Client: The target is a nuclear transport factor 2 family protein from Actinomycetes: MYVTDDHALAAGSGAAVVAELRDRVEIVDALHRFALGQDLKDRALFASAFTADAELDFRPAAAKWGARPPLMAGRDTIVTTILGLFTGRVDTTHQVTNTRVAVEDDTARLTALVEAQHLLTADREVFALLKNPYDVDLVRDGGRWLIHRMRIDNTWFTGDPSAIFTA

The starting design is an 87-residue minibinder: GLSDDEKALLRREKKAARDYLKLLYESKLEQAEDKRKEDKKKGKGDADEDYKRRVKKAEEQKKQALDFVANNDDQPPAAALLYMLKP

Co-folded model of the target and the binder:
């Protein structure tokens, strides 16, 4: 599902507008750190995107190729599982586009369209190219916006996701 | 070898890997049960025996994965998940 609200910046003081713009930029940056952390295999950068109790749900996307991975609950699980499966085995690139943000106090919702290529390092003819809508809930935590819940769907794919991802 | 910080990270990563392996195993069992129901609905006479084979394989895969986590300190613990990939 997408954020489709026509959100104009709030009227108000210049300081209020700047705070809102900062929030919107920092919210999208959390998803950029998720994406770039995977592509660089940078554990610290990747982990920095999430709250400690974050959840990542890849089940909507995986259902498109008949897989049923469990929900990843907890930052440690998310980081360990994804980077453990990819580091040294799968080269990735994530392009984050079409971001839409809705902010309410210390919570936010971000939707995006992410195109991600996944190539086996040892045989680049084995790949999974995914076009995935992301639906992300974020919270303000310690002065930062962090991903609390992420659901990844799929509009289309090419290649062989079963060769790249676990069940 | 490992610094105190690296040892602490490894312990956390091992716990995360074991927790996820348990869930992945449970998902495999659910899929095997769903397959058995579908096979019986289609009248396949070997549905129960195929189910037992799939469960035994999932148990063996889980054991191999957990043994990897327990015995390998110099590789990422989530590499154990590769034992759970379909053949």
């Amino acid at each position: 599902m997408y954020v489709t609200d026509d959100h104009a910046l709030a009227a108000g003081s210049g300081a209020a507008v700047v705070a809102e713009l900062r929030d919107r930029v920092e919210i999208v940056d959390a998803l950029h750190r998720f994406a770039l952390g995977q592509d660089l295999k940078d554990r610290a950068l990747f982990a920095s995107a999430f709250t400690a109790d974050a959840e990542l749900d890849f089940r909507p996307a995986a259902a498109k190729w008949g897989a049923r991975p469990p929900l990843m609950a907890g930052r440690d699980t998310i980081v360990t599982t994804i980077l453990g499966l990819f580091t040294g085995r799968v080269d990735t690139t994530h392009q984050v586009t079409n971001t839409r943000v809705a902010v309410e106090d210390d919570t936010a919702r971000l939707t995006a369209l992410v195109e991600a290529q996944h190539l086996l390092t040892a045989d680049r003819e084995v790949f999974a190219l995914l076009k995935n809508p992301y639906d992300v809930d974020l919270v303000r935590d310690g002065g930062r916006w962090l991903i609390h819940r992420m659901r990844i769907d799929n509009t289309w794919f090419t290649g062989d996701p079963s060769a790249i991802f676990t069940a | 070898g490992l610094s105190d910080d690296e040892k602490a990270l490894l312990r956390r990563e091992k716990k995360a890997a074991r927790d996820y392996l348990k869930l992945l195993y449970e998902s495999k069992l659910e899929q095997a049960e769903d397959k058995r129901k579908e096979d019986k609905k289609k009248g396949k006479g070997d549905a129960d025996e195929d189910y037992k084979r799939r469960v035994k394989k999932a148990e063996e895969q889980k054991k191999q994965a957990l043994d990897f986590v327990a015995n390998n300190d110099d590789q990422p613990p989530a590499a154990a998940l590769l034992y759970m990939l379909k053949p």

How does it sit on the target?

Consultant: All structures and binding outcomes here are computed predictions, not measurements. The binder uses its first and third helices. On helix 1, Tyr20 nestles among target Pro70, Met72, Thr77 and Thr81, while binder Arg12, Glu13 and Asp34 form salt bridges with target Asp76, Arg43 and Arg68, respectively. From helix 3, Ala78, Leu81, Leu82 and Leu85 cover a target surface that includes Gly84, the target's own Leu85, Arg89 and Thr166. This design is our reference until a variant beats it.

Client: What happens on changing binder tyrosine 20 to leucine, amid that cluster around target Pro70?

Consultant: The replacement is predicted to weaken binding greatly. The variant has no reliable placement on the target, so its contacts cannot be read. Leucine probably cannot fill the space the aromatic ring occupies.

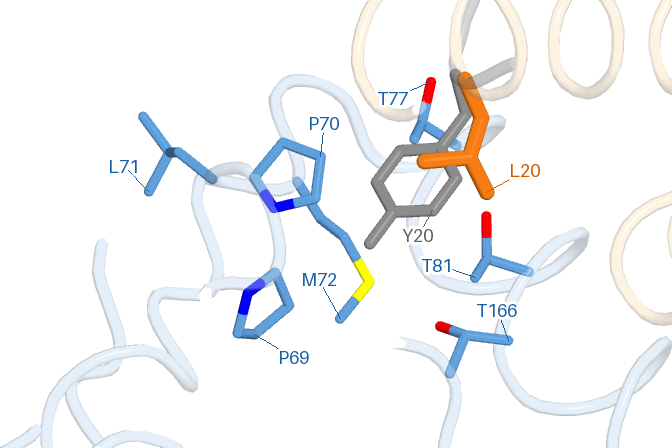
Tyrosine 20 to leucine, overlaid on the reference pose near target Pro70, Met72, Thr77 and Thr81, with the old side chain gray, the new one orange and target residues blue. These views use one predicted model apiece and draw its polar contacts as dashes; only those that persist from model to model count as bonds in the text.

Client: Binder Leu9, on helix 1, rests against target Arg43. What about leucine 9 to tryptophan?

Consultant: It comes out behind in the prediction. Tryptophan only grazes Arg43, and although binder Glu13 gains a hydrogen bond to target Thr80, binder Arg12 loses its salt bridge to target Asp76. The bulky ring may shift this end of the helix.

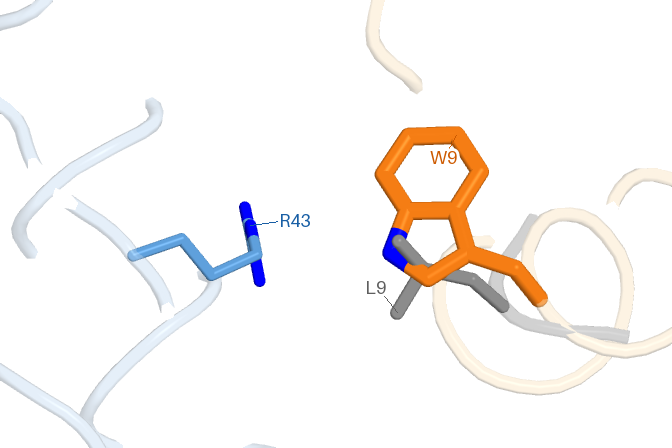
Leucine 9 to tryptophan, beside target Arg43.

Client: Further along, binder Gln31 lies against target Arg68. How does glutamine 31 to glycine fare?

Consultant: It is inferior by the score. Little contact with Arg68 survives at this position. Glycine has no side chain to pack and tends to destabilize helices, and either could explain the result.

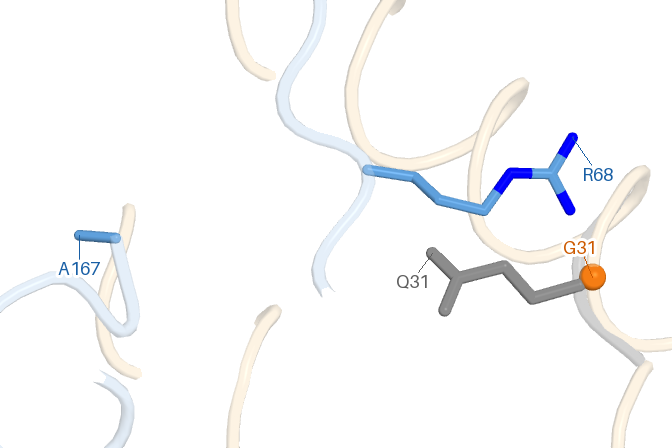
Glutamine 31 to glycine, with target Arg68 and Ala167.

Client: And leucine 23 to valine, where helix 1 meets target Pro70?

Consultant: Predicted binding is essentially unchanged, so the reference stays. Valine still reaches Pro70, and binder Ser27 now touches it too. A smaller nonpolar side chain seems sufficient here.

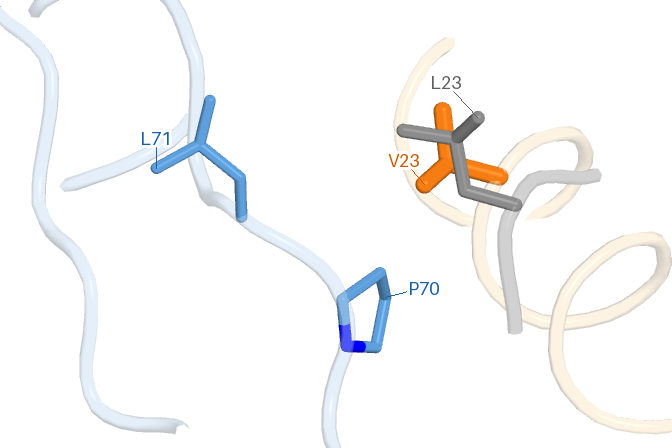
Leucine 23 to valine, with target Pro70 and Leu71.

Client: Binder Ala17, also on helix 1, just brushes target Thr80. What does alanine 17 to threonine do?

Consultant: It is predicted to strengthen binding, and this variant becomes the reference. Threonine makes the same marginal contact with Thr80, so the contacts do not explain the gain.

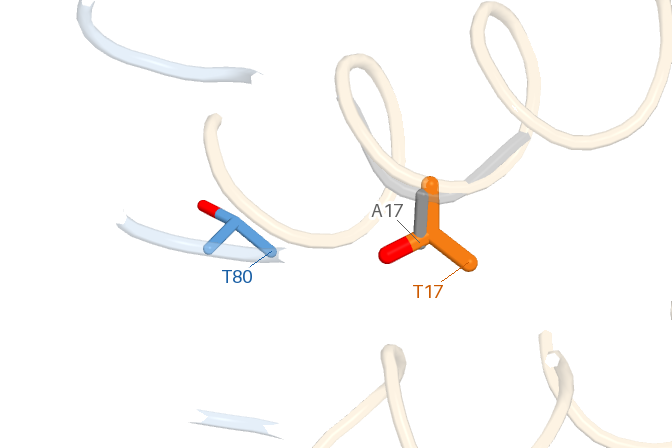
Alanine 17 to threonine, beside target Thr80.

Client: Suppose we pair leucine 82 to lysine with lysine 86 to glutamine. In the reference, binder Leu82 leans on target Leu85 and Arg89, while Lys86, in the binder's tail, makes no lasting contact.

Consultant: The pair comes out behind in the prediction and is dropped. Neither new residue holds a contact with the target. Lost packing at 82 and a positive charge near Arg89 are plausible causes, though the two replacements cannot be separated.

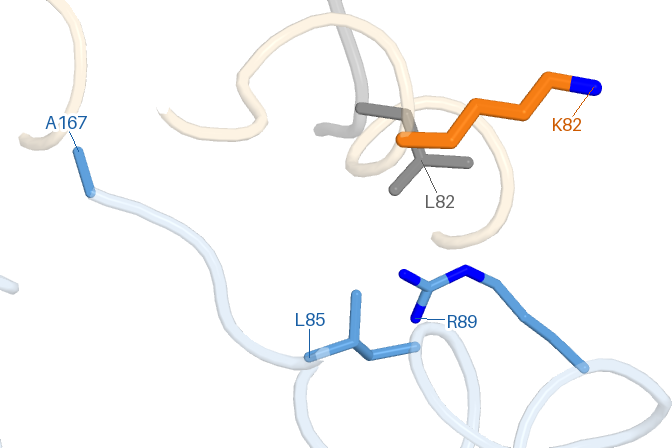
Leucine 82 to lysine, with target Leu85, Arg89 and Ala167.

Client: What about glutamine 31 to leucine together with methionine 84 to leucine? Binder Gln31 sits against target Arg68, and Met84, on helix 3, has no consistent partner on the target.

Consultant: This variant is superior by the score, and both replacements join Thr17 in the reference. Leu31 keeps the packing against Arg68, Leu84 lightly touches target Ala167, and binder Glu30 gains a salt bridge to Arg68. Leucine may suit the hydrocarbon stretch of the arginine side chain, but neither replacement can take the credit alone.

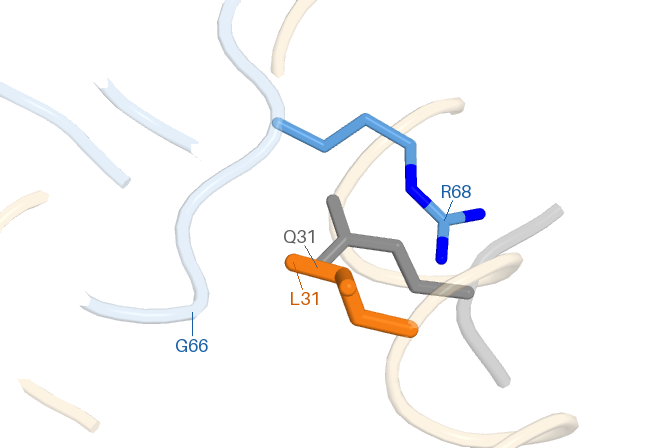
Glutamine 31 to leucine, with target Gly66 and Arg68.

Client: On helix 3, Ala79 is only just in reach of target Gly84. How does alanine 79 to leucine compare?

Consultant: It comes out ahead in the prediction and is carried into the reference. Leucine skims target Gly84, Leu85 and Arg89, and binder Pro76, in the preceding loop, now settles against Gly84. The gain may come from a broader nonpolar edge or slightly closer seating of the helix.

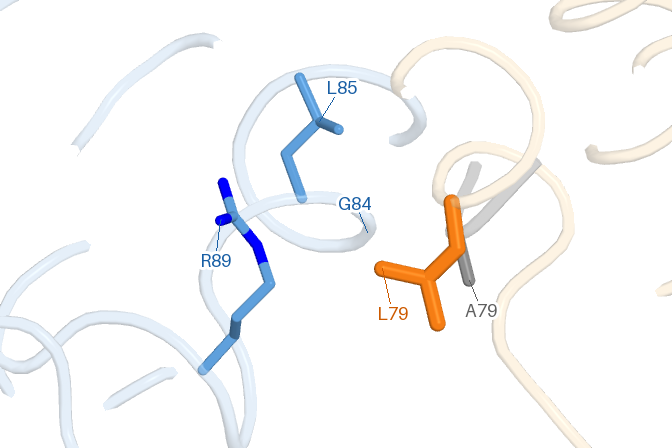
Alanine 79 to leucine, with target Gly84, Leu85 and Arg89.

Client: Now take leucine 9 to glutamate with leucine 81 to valine. Binder Leu9 contacts target Arg43, and binder Leu81 fits against target Thr81 and Leu85.

Consultant: Together they are predicted to weaken binding sharply. Glu9 forms a salt bridge with Arg43, but Val81 loses target Thr81 and scarcely reaches target Leu85. Binder Tyr20 loses its hydrogen bond to the target Pro70 backbone and its packing against target Thr77, and binder Ala78 parts from target Thr80, although binder Leu85 picks up target Phe165. The shorter valine may unsettle the middle of the interface, but the glutamate could contribute too.

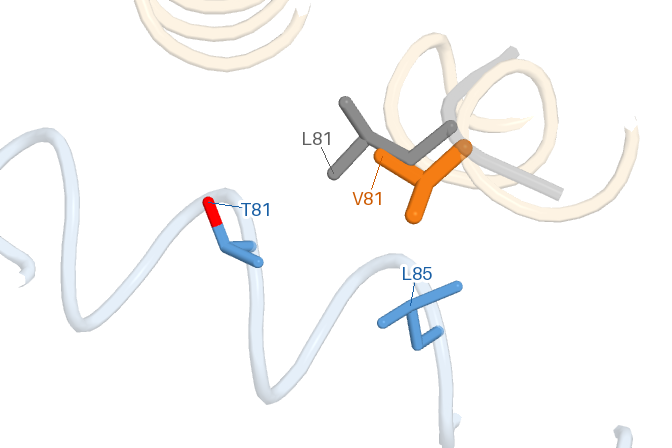
Leucine 81 to valine, with target Thr81 and Leu85.

Client: What does leucine 82 to histidine do, at the contact with target Leu85 and Arg89?

Consultant: By the score, it is inferior to the reference. Histidine keeps both partners, but binder Pro76 loses target Gly84 and binder Ala78 loses target Thr81. The polar ring perhaps alters how helix 3 sits.

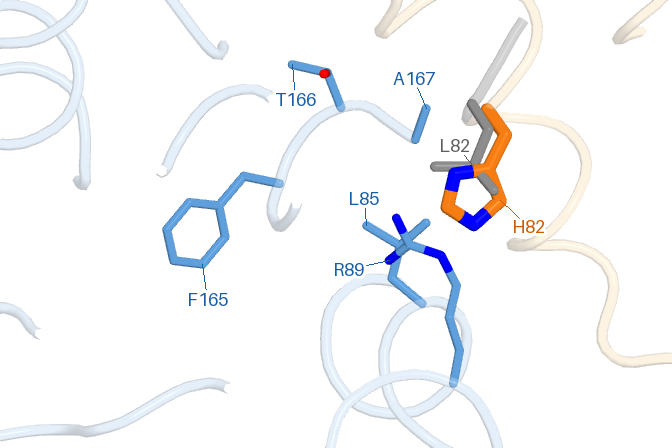
Leucine 82 to histidine, with target Leu85, Arg89 and Thr166.

Client: And leucine 79 to glutamate, where the binder skims target Gly84, Leu85 and Arg89?

Consultant: That is predicted to weaken binding, so Leu79 stays. Glutamate keeps only a faint contact with Gly84 and forms no salt bridge with Arg89. This edge appears to prefer a sizeable nonpolar side chain.

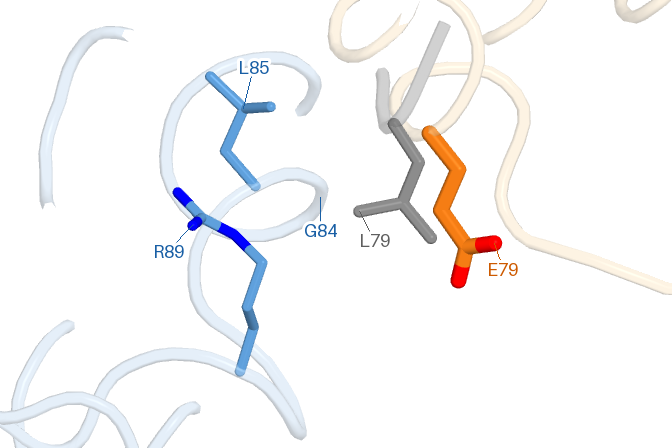
Leucine 79 to glutamate, with target Gly84, Leu85 and Arg89.

Client: How about leucine 82 to phenylalanine, again facing target Leu85 and Arg89?

Consultant: The variant falls behind in the prediction. The ring retains both contacts and adds target Thr166, and binder Leu85 now meets target Leu85. As with histidine, however, binder Pro76 and Ala78 lose target Gly84 and Thr81, respectively. Making room for a ring seems to cost packing elsewhere.

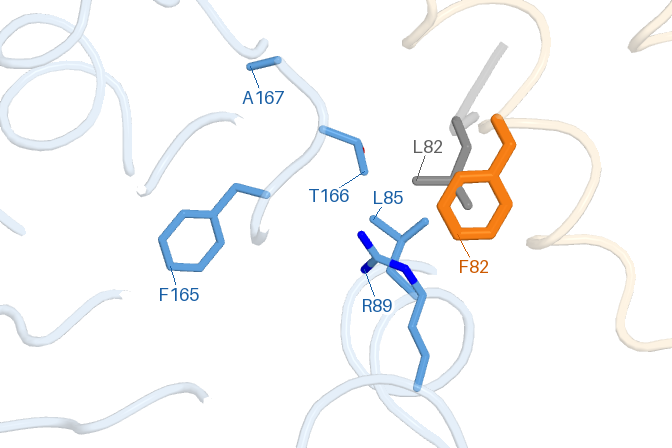
Leucine 82 to phenylalanine, with target Leu85, Arg89 and Thr166.

Client: The binder's Leu85, on helix 3, rests on target Thr166. What about leucine 85 to valine?

Consultant: It comes out about level in the prediction and is not kept. Valine still contacts Thr166, while binder Ala78 loses its packing against target Thr80. The position apparently tolerates a shorter nonpolar residue.

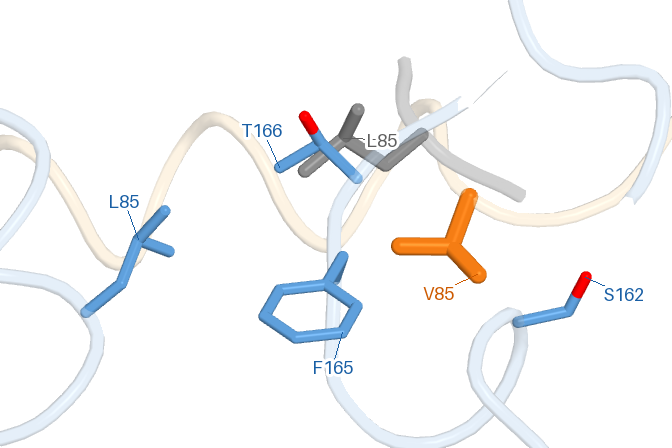
Binder leucine 85 to valine, with target Leu85, Phe165 and Thr166.

Client: What does tyrosine 20 to leucine do in the present reference? Here the tyrosine contacts target Pro70, Met72, Thr77 and Thr81 and hydrogen-bonds to the Pro70 backbone.

Consultant: It is far inferior by the score. Leucine still touches Pro70, Thr77 and Thr81, but the Met72 contact and the hydrogen bond are gone. Tyrosine's reach and its hydroxyl may both matter, since leucine gives up the two at once.

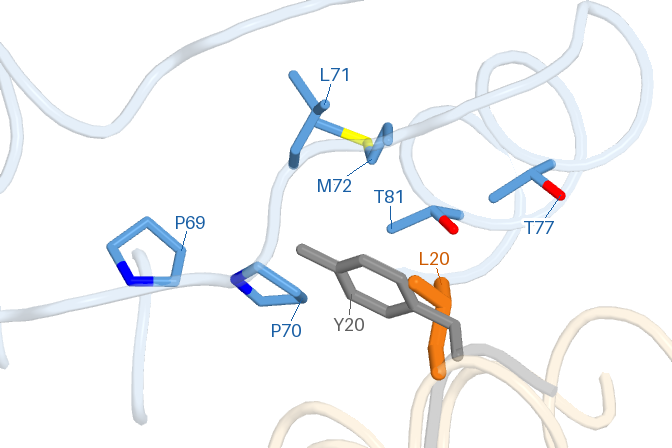
Tyrosine 20 to leucine, with target Pro70, Met72, Thr77 and Thr81.

Client: On helix 1, Glu30 now makes only glancing contact with target Arg68. How does glutamate 30 to aspartate fare?

Consultant: Predicted binding hardly moves, and Glu30 stays. Aspartate is just as marginal against Arg68, which suggests that the salt bridge seen earlier at this position is dispensable.

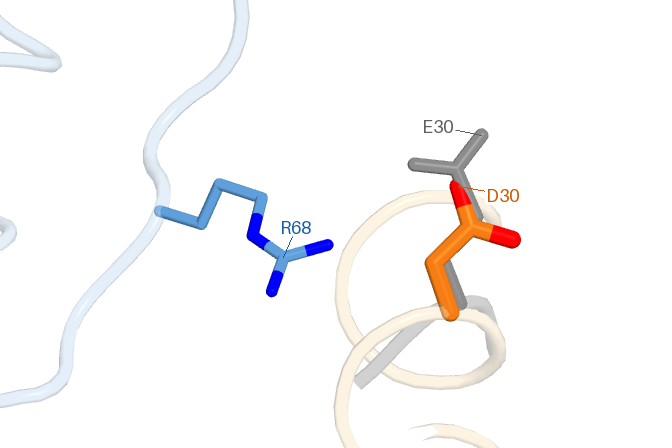
Glutamate 30 to aspartate, beside target Arg68.

Client: And leucine 82 to glutamate, where the leucine lies against target Leu85 and Arg89?

Consultant: It comes out behind in the prediction. Glutamate packs against Arg89 and forms a salt bridge with it, but loses target Leu85, while binder Ala78 loses target Thr81. The charge pair probably does not repay the lost nonpolar packing.

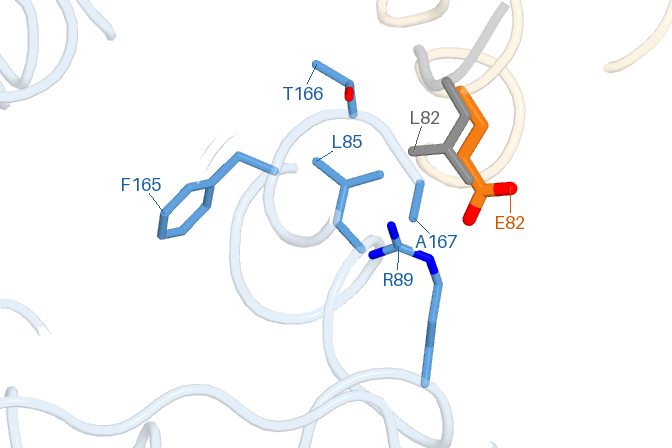
Leucine 82 to glutamate, with target Leu85, Arg89 and Thr166.

Client: Which design ranks highest overall?

Consultant: The one carrying alanine 17 to threonine, glutamine 31 to leucine, alanine 79 to leucine and methionine 84 to leucine. It comes out far ahead of the start in the prediction, with a confidently modelled interface.

Its sequence is: GLSDDEKALLRREKKATRDYLKLLYESKLELAEDKRKEDKKKGKGDADEDYKRRVKKAEEQKKQALDFVANNDDQPPALALLYLLKP

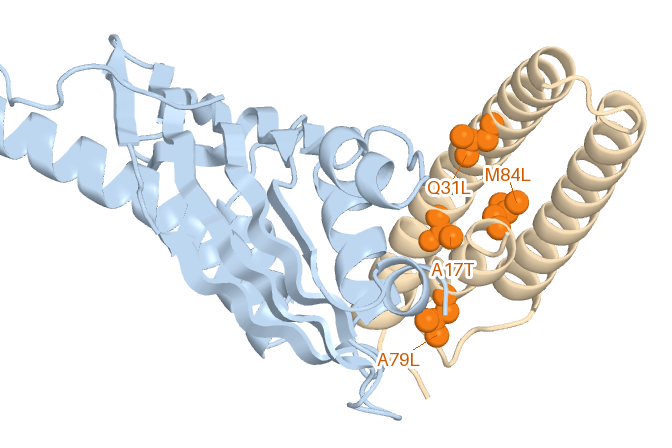
The whole final complex, with the target pale blue, the binder pale orange and the side chains that differ from the start as orange spheres.

Client: So what does this target want from a binder?

Consultant: The predictions favor tyrosine at binder position 20 above all, reaching target Met72 and the Pro70 backbone. On helix 3 they favor leucines around target Leu85: at 79, at 82 and, on the evidence of a paired replacement, at 81. They also favor Thr17, for unclear reasons, and Leu31 with Leu84 as a pair. The top design keeps salt bridges from binder Arg12, Glu13 and Asp34 to target Asp76, Arg43 and Arg68. Valine is tolerated at binder positions 23 and 85, as is aspartate at 30.

They disfavor leucine at 20, tryptophan at 9, glycine at 31, glutamate at 79, the rings and charged residues tried at 82, and Glu9 combined with Val81. On this surface, preserving the modelled nonpolar fit appears to count for more than adding a salt bridge or a larger side chain.